Researcher: The target is a transcriptional repressor from Spirochaetales, or possibly one domain of it: MEGKERTRKRSRQREEILAVLRSTKEHPTAAMLHSAARKRIPRLSLGTVYRNLDVLEEMGLVLHIRNGNAQDRFDGDVSPHYHFVCDVCGAVLDMALPYRPELDEAATREGFRVLGHRLDFHGTCPACSKP

The starting design is a 68-residue minibinder: MKKKKFTKKEKDYIFNRVFRFAIRMSKKSGIDGDDLFDELAKIIKKMFGDPEAINKLLKAMDEYEKNQ

Structure prediction before any mutation:
């Protein structure tokens, strides 16, 4: 009973976190996800959110966008696309730049077994570039 | 005179650092537990009243990972 109930509880928590991620075009932090997910799971702890995000990333269902000077962000859209990370405010934005599969093809021609690529741009977002 | 108060953004950053470290330690040791993460959260919340303790914790975590 204990083992099965804990597995079901973890699965339900994980599903709710993923649903929150997929319901937004923002790239939330774990704290934002925690606040949103508590609306349906009032006793959900922040630590449990972090643990489930790690599992979701390992399953390939969530992208973990690391930001060395700010909080990490998470993206529920794992389709091929690119991000811009603002070094000033920590915002993570989807790029309109189309995905470039030719980069994988170029690497393959060099003899590598290519499984994909990631590309994040860094700099100053439009809001932070204003005088 | 007053001790520095962590902003919400700073607290979230500290939680991020600590929980990611805890996840790596859990995977390395094979020990998994919801109680561990809940207790860790309680400890960190208490430590926000002591910025020096927070800084020592962050430094200790970084040093531990360098020695792996």
């Amino acid at each position: 009973m204990e083992g099965k109930e804990r597995t079901r509880k973890r699965s339900r928590q994980r599903e709710e976190i993923l649903a929150v991620l997929r319901s937004t075009k923002e790239h939330p932090t774990a704290a934002m996800l925690h606040s949103a997910a508590r609306k349906r799971i009032p006793r959900l702890s922040l630590g449990t959110v972090y643990r489930n995000l790690d599992v979701l990333e390992e399953m390939g269902l969530v992208l973990h966008i690391r930001n060395g000077n700010a909080q990490d962000r998470f993206d529920g859209d794992v389709s091929p696309h690119y991000h811009f990370v603002c070094d000033v405010c920590g915002a993570v934005l989807d790029m309109a730049l189309p995905y470039r599969p030719e980069l994988d093809e170029a690497a393959t021609r060099e003899g590598f077994r290519v499984l994909g690529h990631r590309l994040d741009f860094h700099g100053t977002c439009p809001a932070c570039s204003k005088p | 005179m007053k001790k520095k108060k962590f902003t919400k953004k700073e607290k979230d950053y500290i939680f991020n650092r600590v929980f990611r470290f805890a996840i790596r330690m859990s995977k390395k040791s094979g020990i998994d537990g919801d109680d561990l993460f809940d207790e860790l959260a309680k400890i960190i919340k208490k430590m926000f009243g002591d910025p020096e303790a927070i800084n020592k914790l962050l430094k200790a975590m970084d040093e531990y990972e360098k020695n792996q």

How does it sit on the target?

Modeller: It has no reliably predicted placement. All structures here are computed rather than measured, and so is each effect, which comes from comparing predicted interfaces. Every trial is judged against the parent, meaning the best design so far.

Researcher: What does D34→N do, in the binder's second helix?

Modeller: It is predicted to impair binding. The swap trades a negative charge for a neutral amide of similar size, but neither version settles on the target, so no contact accounts for the result. D34 stays.

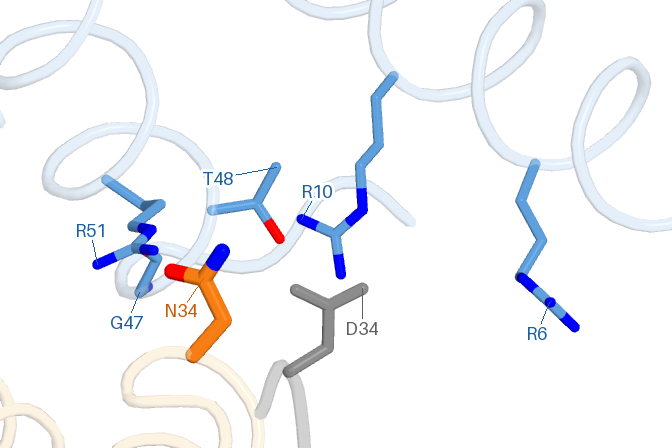
D34→N near target R6, R10, T48 and R51, with the old side chain in gray, the new one in orange and target residues in blue. The close-ups each come from a single predicted structure, whose polar contacts are dashed; only those that persist from model to model count as bonds in the text.

Researcher: And F37→E, in the same helix?

Modeller: The calculation disfavors it. An aromatic ring gives way to a carboxylate, which could cost hydrophobic packing, though that is a guess while both placements are uncertain. F37 is kept.

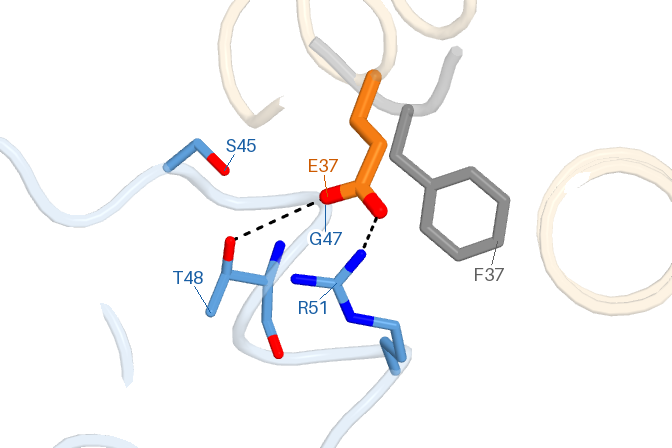
F37→E near target S45, G47, T48 and R51.

Researcher: What about I23→M, in the first helix?

Modeller: That is computed to be unfavorable. Methionine is also hydrophobic, but unbranched and more flexible. With no dependable pose before or after, the cause is unclear, and the parent stands.

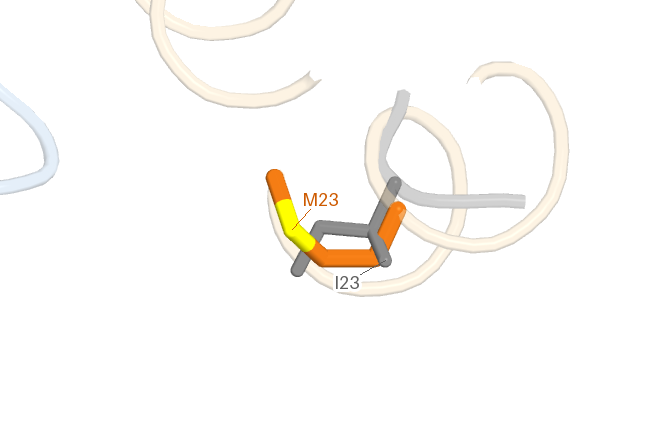
I23→M, with the old binder laid onto the new pose and no target residue close enough to draw.

Researcher: How does R20→A fare, one turn earlier?

Modeller: It is disfavored by the calculation. Alanine removes a long, positive side chain, and the binder still finds no definite site, so there are no contacts to compare. The starting design remains the parent.

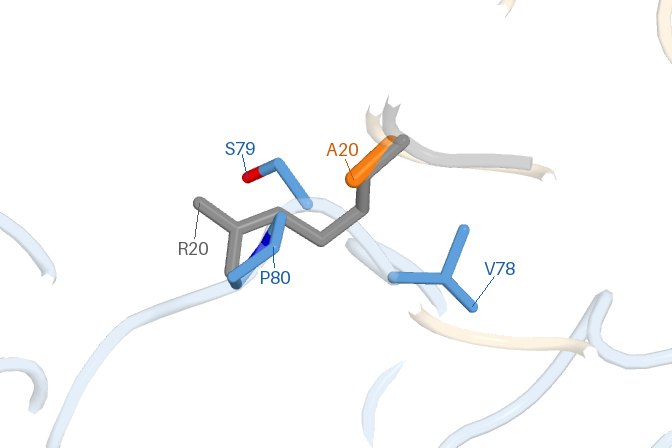
R20→A near target V78, S79 and P80, with the old binder laid onto the new pose.

Researcher: What happens with N16→Q, also in the first helix?

Modeller: It is predicted to improve binding greatly. The previously unplaced binder now has a defined pose, in which Q16 lies against target Y50, Q71 and D72 and hydrogen-bonds to the backbone of D72. Glutamine carries the same amide as asparagine one carbon farther out, and that reach probably lets it anchor the helix to this target loop. This design becomes the parent.

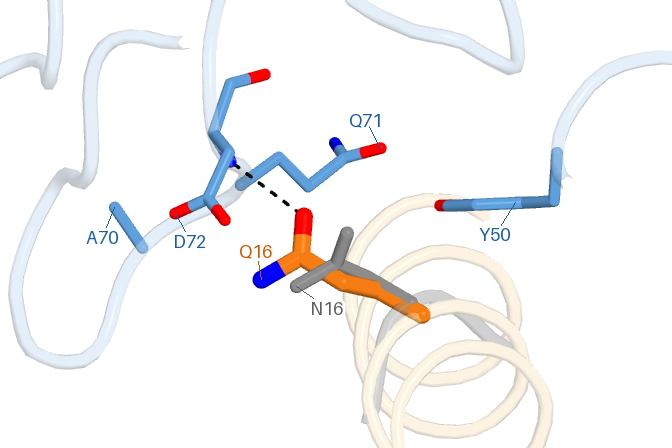
N16→Q near target Y50, A70, Q71 and D72.

Researcher: And D12→E, a turn before it?

Modeller: The swap is computed to be unfavorable. Binder D12 rests against target A31 and Q71. Glutamate keeps the A31 contact and meets Q71 through a hydrogen bond in place of packing. Perhaps the shorter acid fits more snugly. D12 stays.

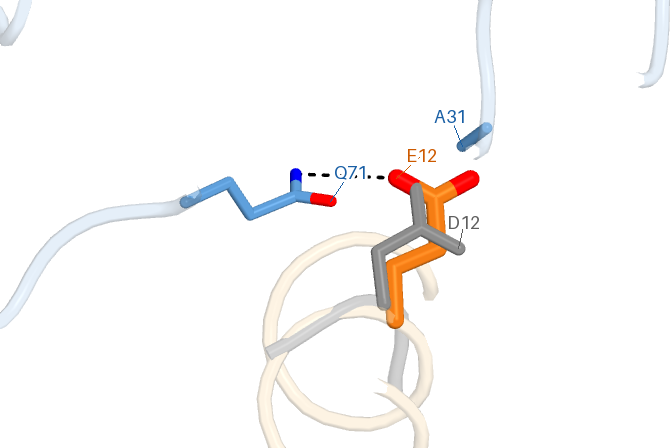
D12→E near target A31 and Q71.

Researcher: What does R20→D do?

Modeller: The calculation favors it. Binder R20 forms a salt bridge with target D72 but sits near the positive target R66. Aspartate removes that repulsion, yet gives up the bridge and puts its own negative charge near D72. These contacts do not clearly explain the gain, and the earlier alanine, tried on an unplaced binder, does not settle it. D20 joins Q16 in the parent.

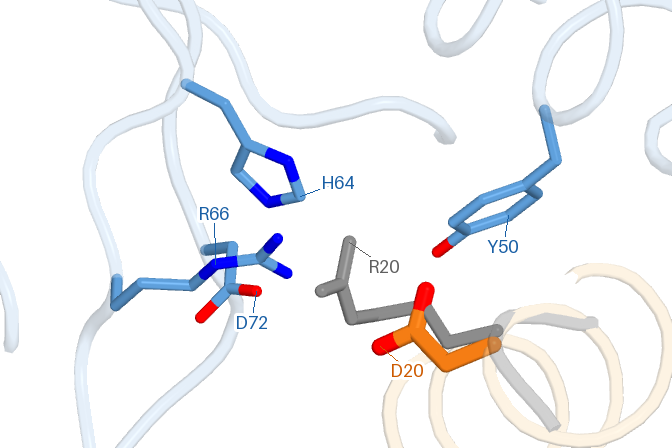
R20→D near target Y50, H64, R66 and D72.

Researcher: How about A41→S, in the second helix?

Modeller: It is predicted to impair binding severely. Binder A41 only grazes target G47, yet with serine the pose becomes unreliable. Serine is more polar and less suited to a helix, so it may disturb the binder's own packing, but such a faint contact explains little. A41 is retained.

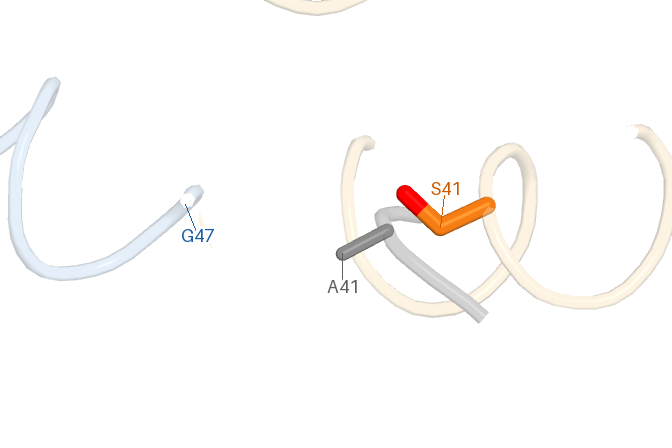
A41→S near target G47.

Researcher: What if D12→E is made with D20 in place?

Modeller: It is again disfavored by the calculation. As before, glutamate keeps its contact with target A31 and exchanges packing against Q71 for a hydrogen bond. The preference for aspartate holds in both parents, so D12 remains.

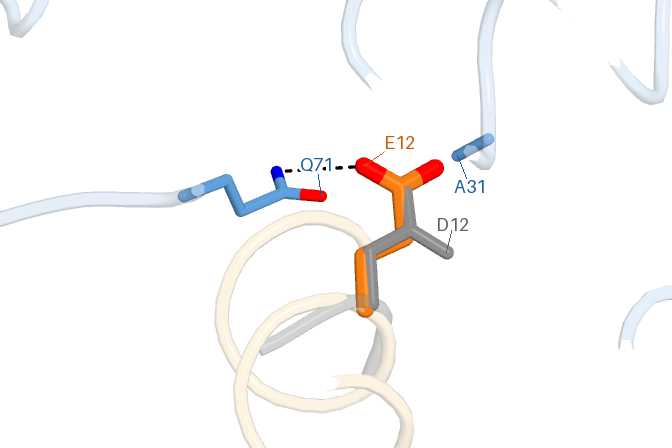
D12→E in the D20 parent, near target A31 and Q71.

Researcher: And I23→P?

Modeller: That is computed to be highly unfavorable. Binder I23 nestles against target Y50 and D54, whereas the proline variant has no trustworthy placement. Proline lacks the backbone NH that a helix needs and likely distorts this one. Since methionine also loses, isoleucine's branched shape may matter too. It stays.

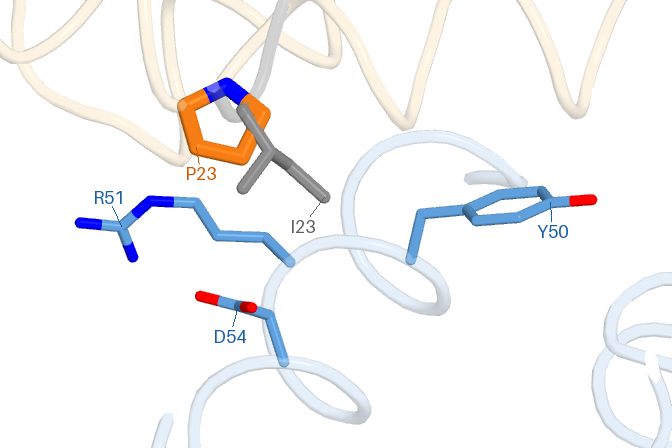
I23→P near target Y50, R51 and D54, with the variant laid onto the earlier design's pose.

Researcher: What about Y13→L, in the first helix?

Modeller: This swap is predicted to improve binding. Tyrosine and leucine both lean on target A70 and Q71, so no new partner explains the gain. Leucine is smaller and favors helices, and may sit more easily against that loop. L13 is carried forward.

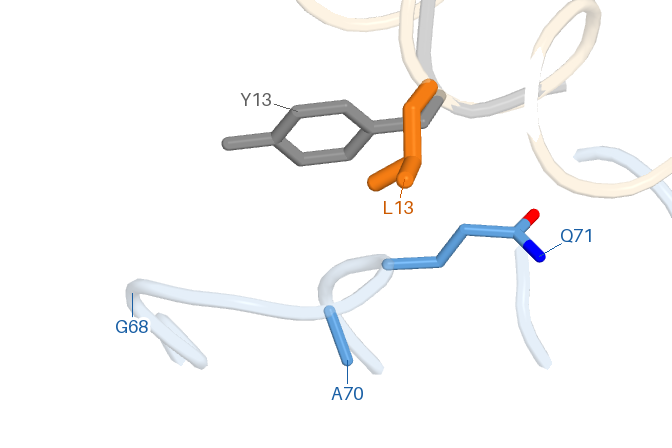
Y13→L near target G68, A70 and Q71.

Researcher: How does D38→H fare, in the second helix?

Modeller: The calculation strongly disfavors it. Binder D38 hydrogen-bonds to target S45 and T48, and with histidine the binder loses its defined pose. A compact carboxylate suits those hydroxyl-bearing residues, and a bulkier, mostly neutral ring probably cannot match its geometry. D38 is kept.

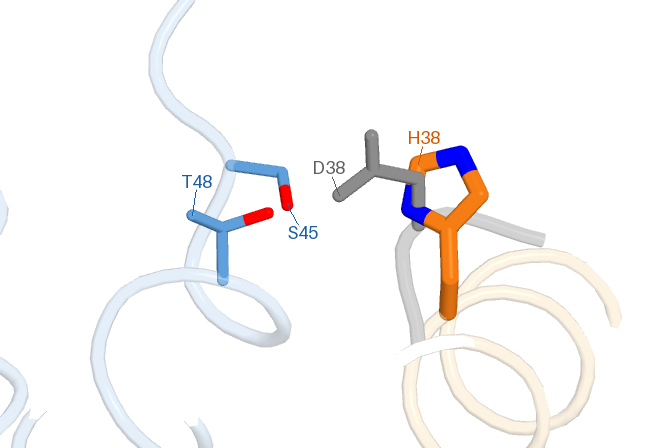
D38→H near target S45 and T48, with the variant laid onto the earlier design's pose.

Researcher: And K27→G, in the first helix?

Modeller: Binding is predicted to be greatly impaired. Binder K27 makes salt bridges with target D54 and E58, while glycine holds no lasting contact. Binder D12 picks up packing against target A31, without making up the difference. Losing the charge pairing is the likely cause, and glycine may also loosen the helix. K27 stays.

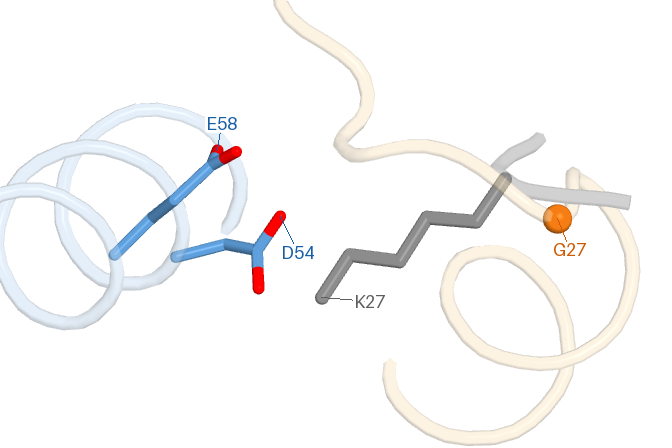
K27→G near target D54 and E58.

Researcher: What does F15→E do, in that same helix?

Modeller: It is computed to be favorable. Both side chains touch target L46, so the aromatic ring seems dispensable. Elsewhere, binder D34 gains packing against target R51 and loses its salt bridge to target R10. That suggests a small adjustment of the interface, though it leaves the gain unexplained. E15 enters the parent.

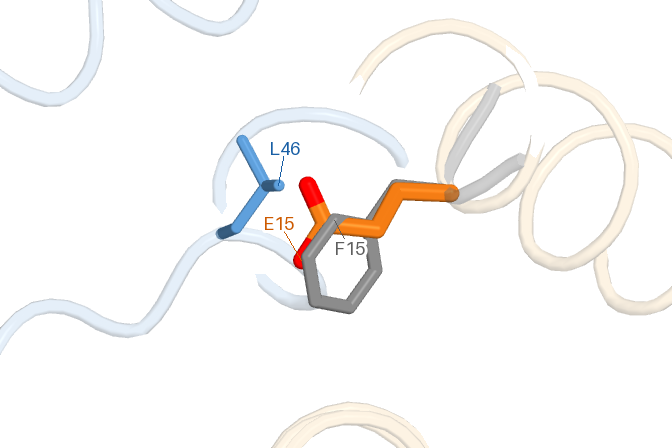
F15→E near target L46.

Researcher: And F19→H, a turn along?

Modeller: It is heavily disfavored by the calculation. Binder F19 spans target L46, G47 and Y50, but histidine keeps only Y50. Glycine has no side chain, so G47 leaves room for a broad hydrophobic ring, which the smaller, more polar histidine probably fills poorly. F19 remains.

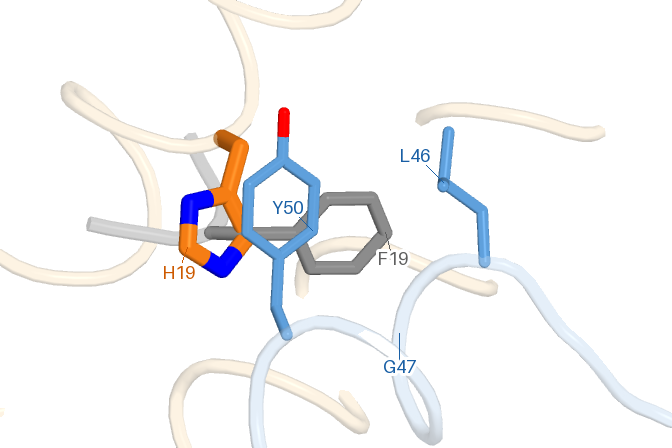
F19→H near target L46, G47 and Y50.

Researcher: What about D32→R, in the loop between the first two helices?

Modeller: That is computed to be very unfavorable. Binder D32 pairs with the positive target R51. Arginine instead packs against and forms salt bridges with target D54 and E58, and the pose shifts. Binder Q16 gains target A31, and binder D20 packs and hydrogen-bonds with target Y50, but binder D12 loses target Q71 and binder L13 loses both A70 and Q71. The reversed charge seems to pull the binder out of a better arrangement. D32 stays.

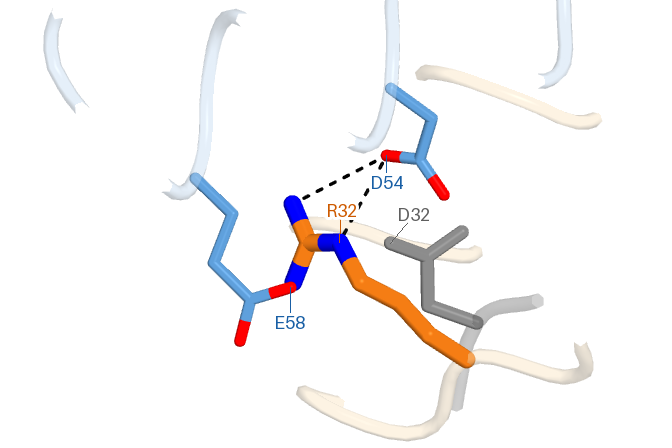
D32→R near target D54 and E58, with the old binder laid onto the new pose.

Researcher: And E52→P, in the third helix?

Modeller: It is predicted to leave binding about the same. Neither residue keeps in contact with the target, which may be why proline is tolerated. Binder D34 regains its salt bridge to target R10 with no clear benefit, and the parent is unchanged.

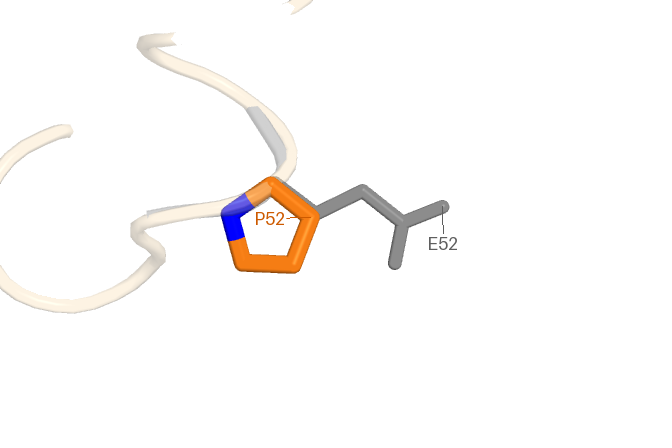
E52→P, with no target residue close enough to draw.

Researcher: Which design comes out best overall?

Modeller: The one carrying Y13→L/F15→E/N16→Q/R20→D. It is predicted to bind far better than the start, with a confidently modelled interface, though its real binding is unknown.

Its sequence is: MKKKKFTKKEKDLIEQRVFDFAIRMSKKSGIDGDDLFDELAKIIKKMFGDPEAINKLLKAMDEYEKNQ

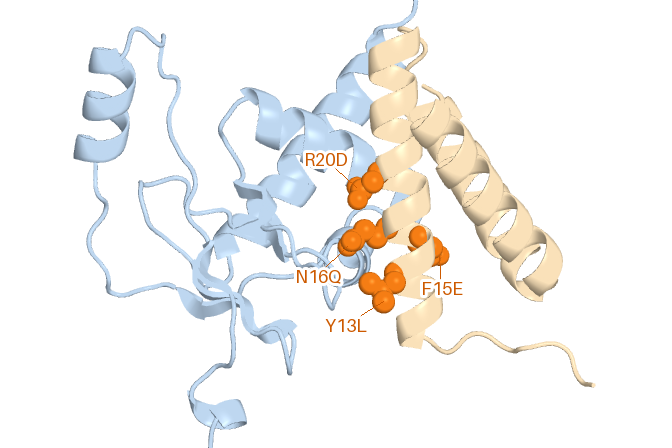
The final complex, with the target in pale blue, the binder in pale orange and side chains that differ from the start as orange spheres.

Researcher: So what does this target want from a binder?

Modeller: The predictions favor a first helix with glutamine at 16, reaching target D72, and with phenylalanine at 19 and isoleucine at 23 covering the surface around target Y50. Beside the target's A70 and Q71, they prefer leucine at 13 and a short acid at 12. Acids at 15 and 20 are favored too, for less evident reasons.

They also favor matched charges: binder K27 facing target D54 and E58, and binder D32 and D34 facing target R51. Along the second helix, binder D38 hydrogen-bonds to target S45 and T48, F37 lies against target G47 and R51, and D35 pairs with target R6, though position 35 is untested.

The calculation argues against proline at 23, glycine at 27, histidine at 19 or 38, a positive charge at 32 and even serine at 41. A new hydrogen bond or salt bridge is not enough by itself, since E12 and R32 both gain such contacts and are still predicted to impair binding.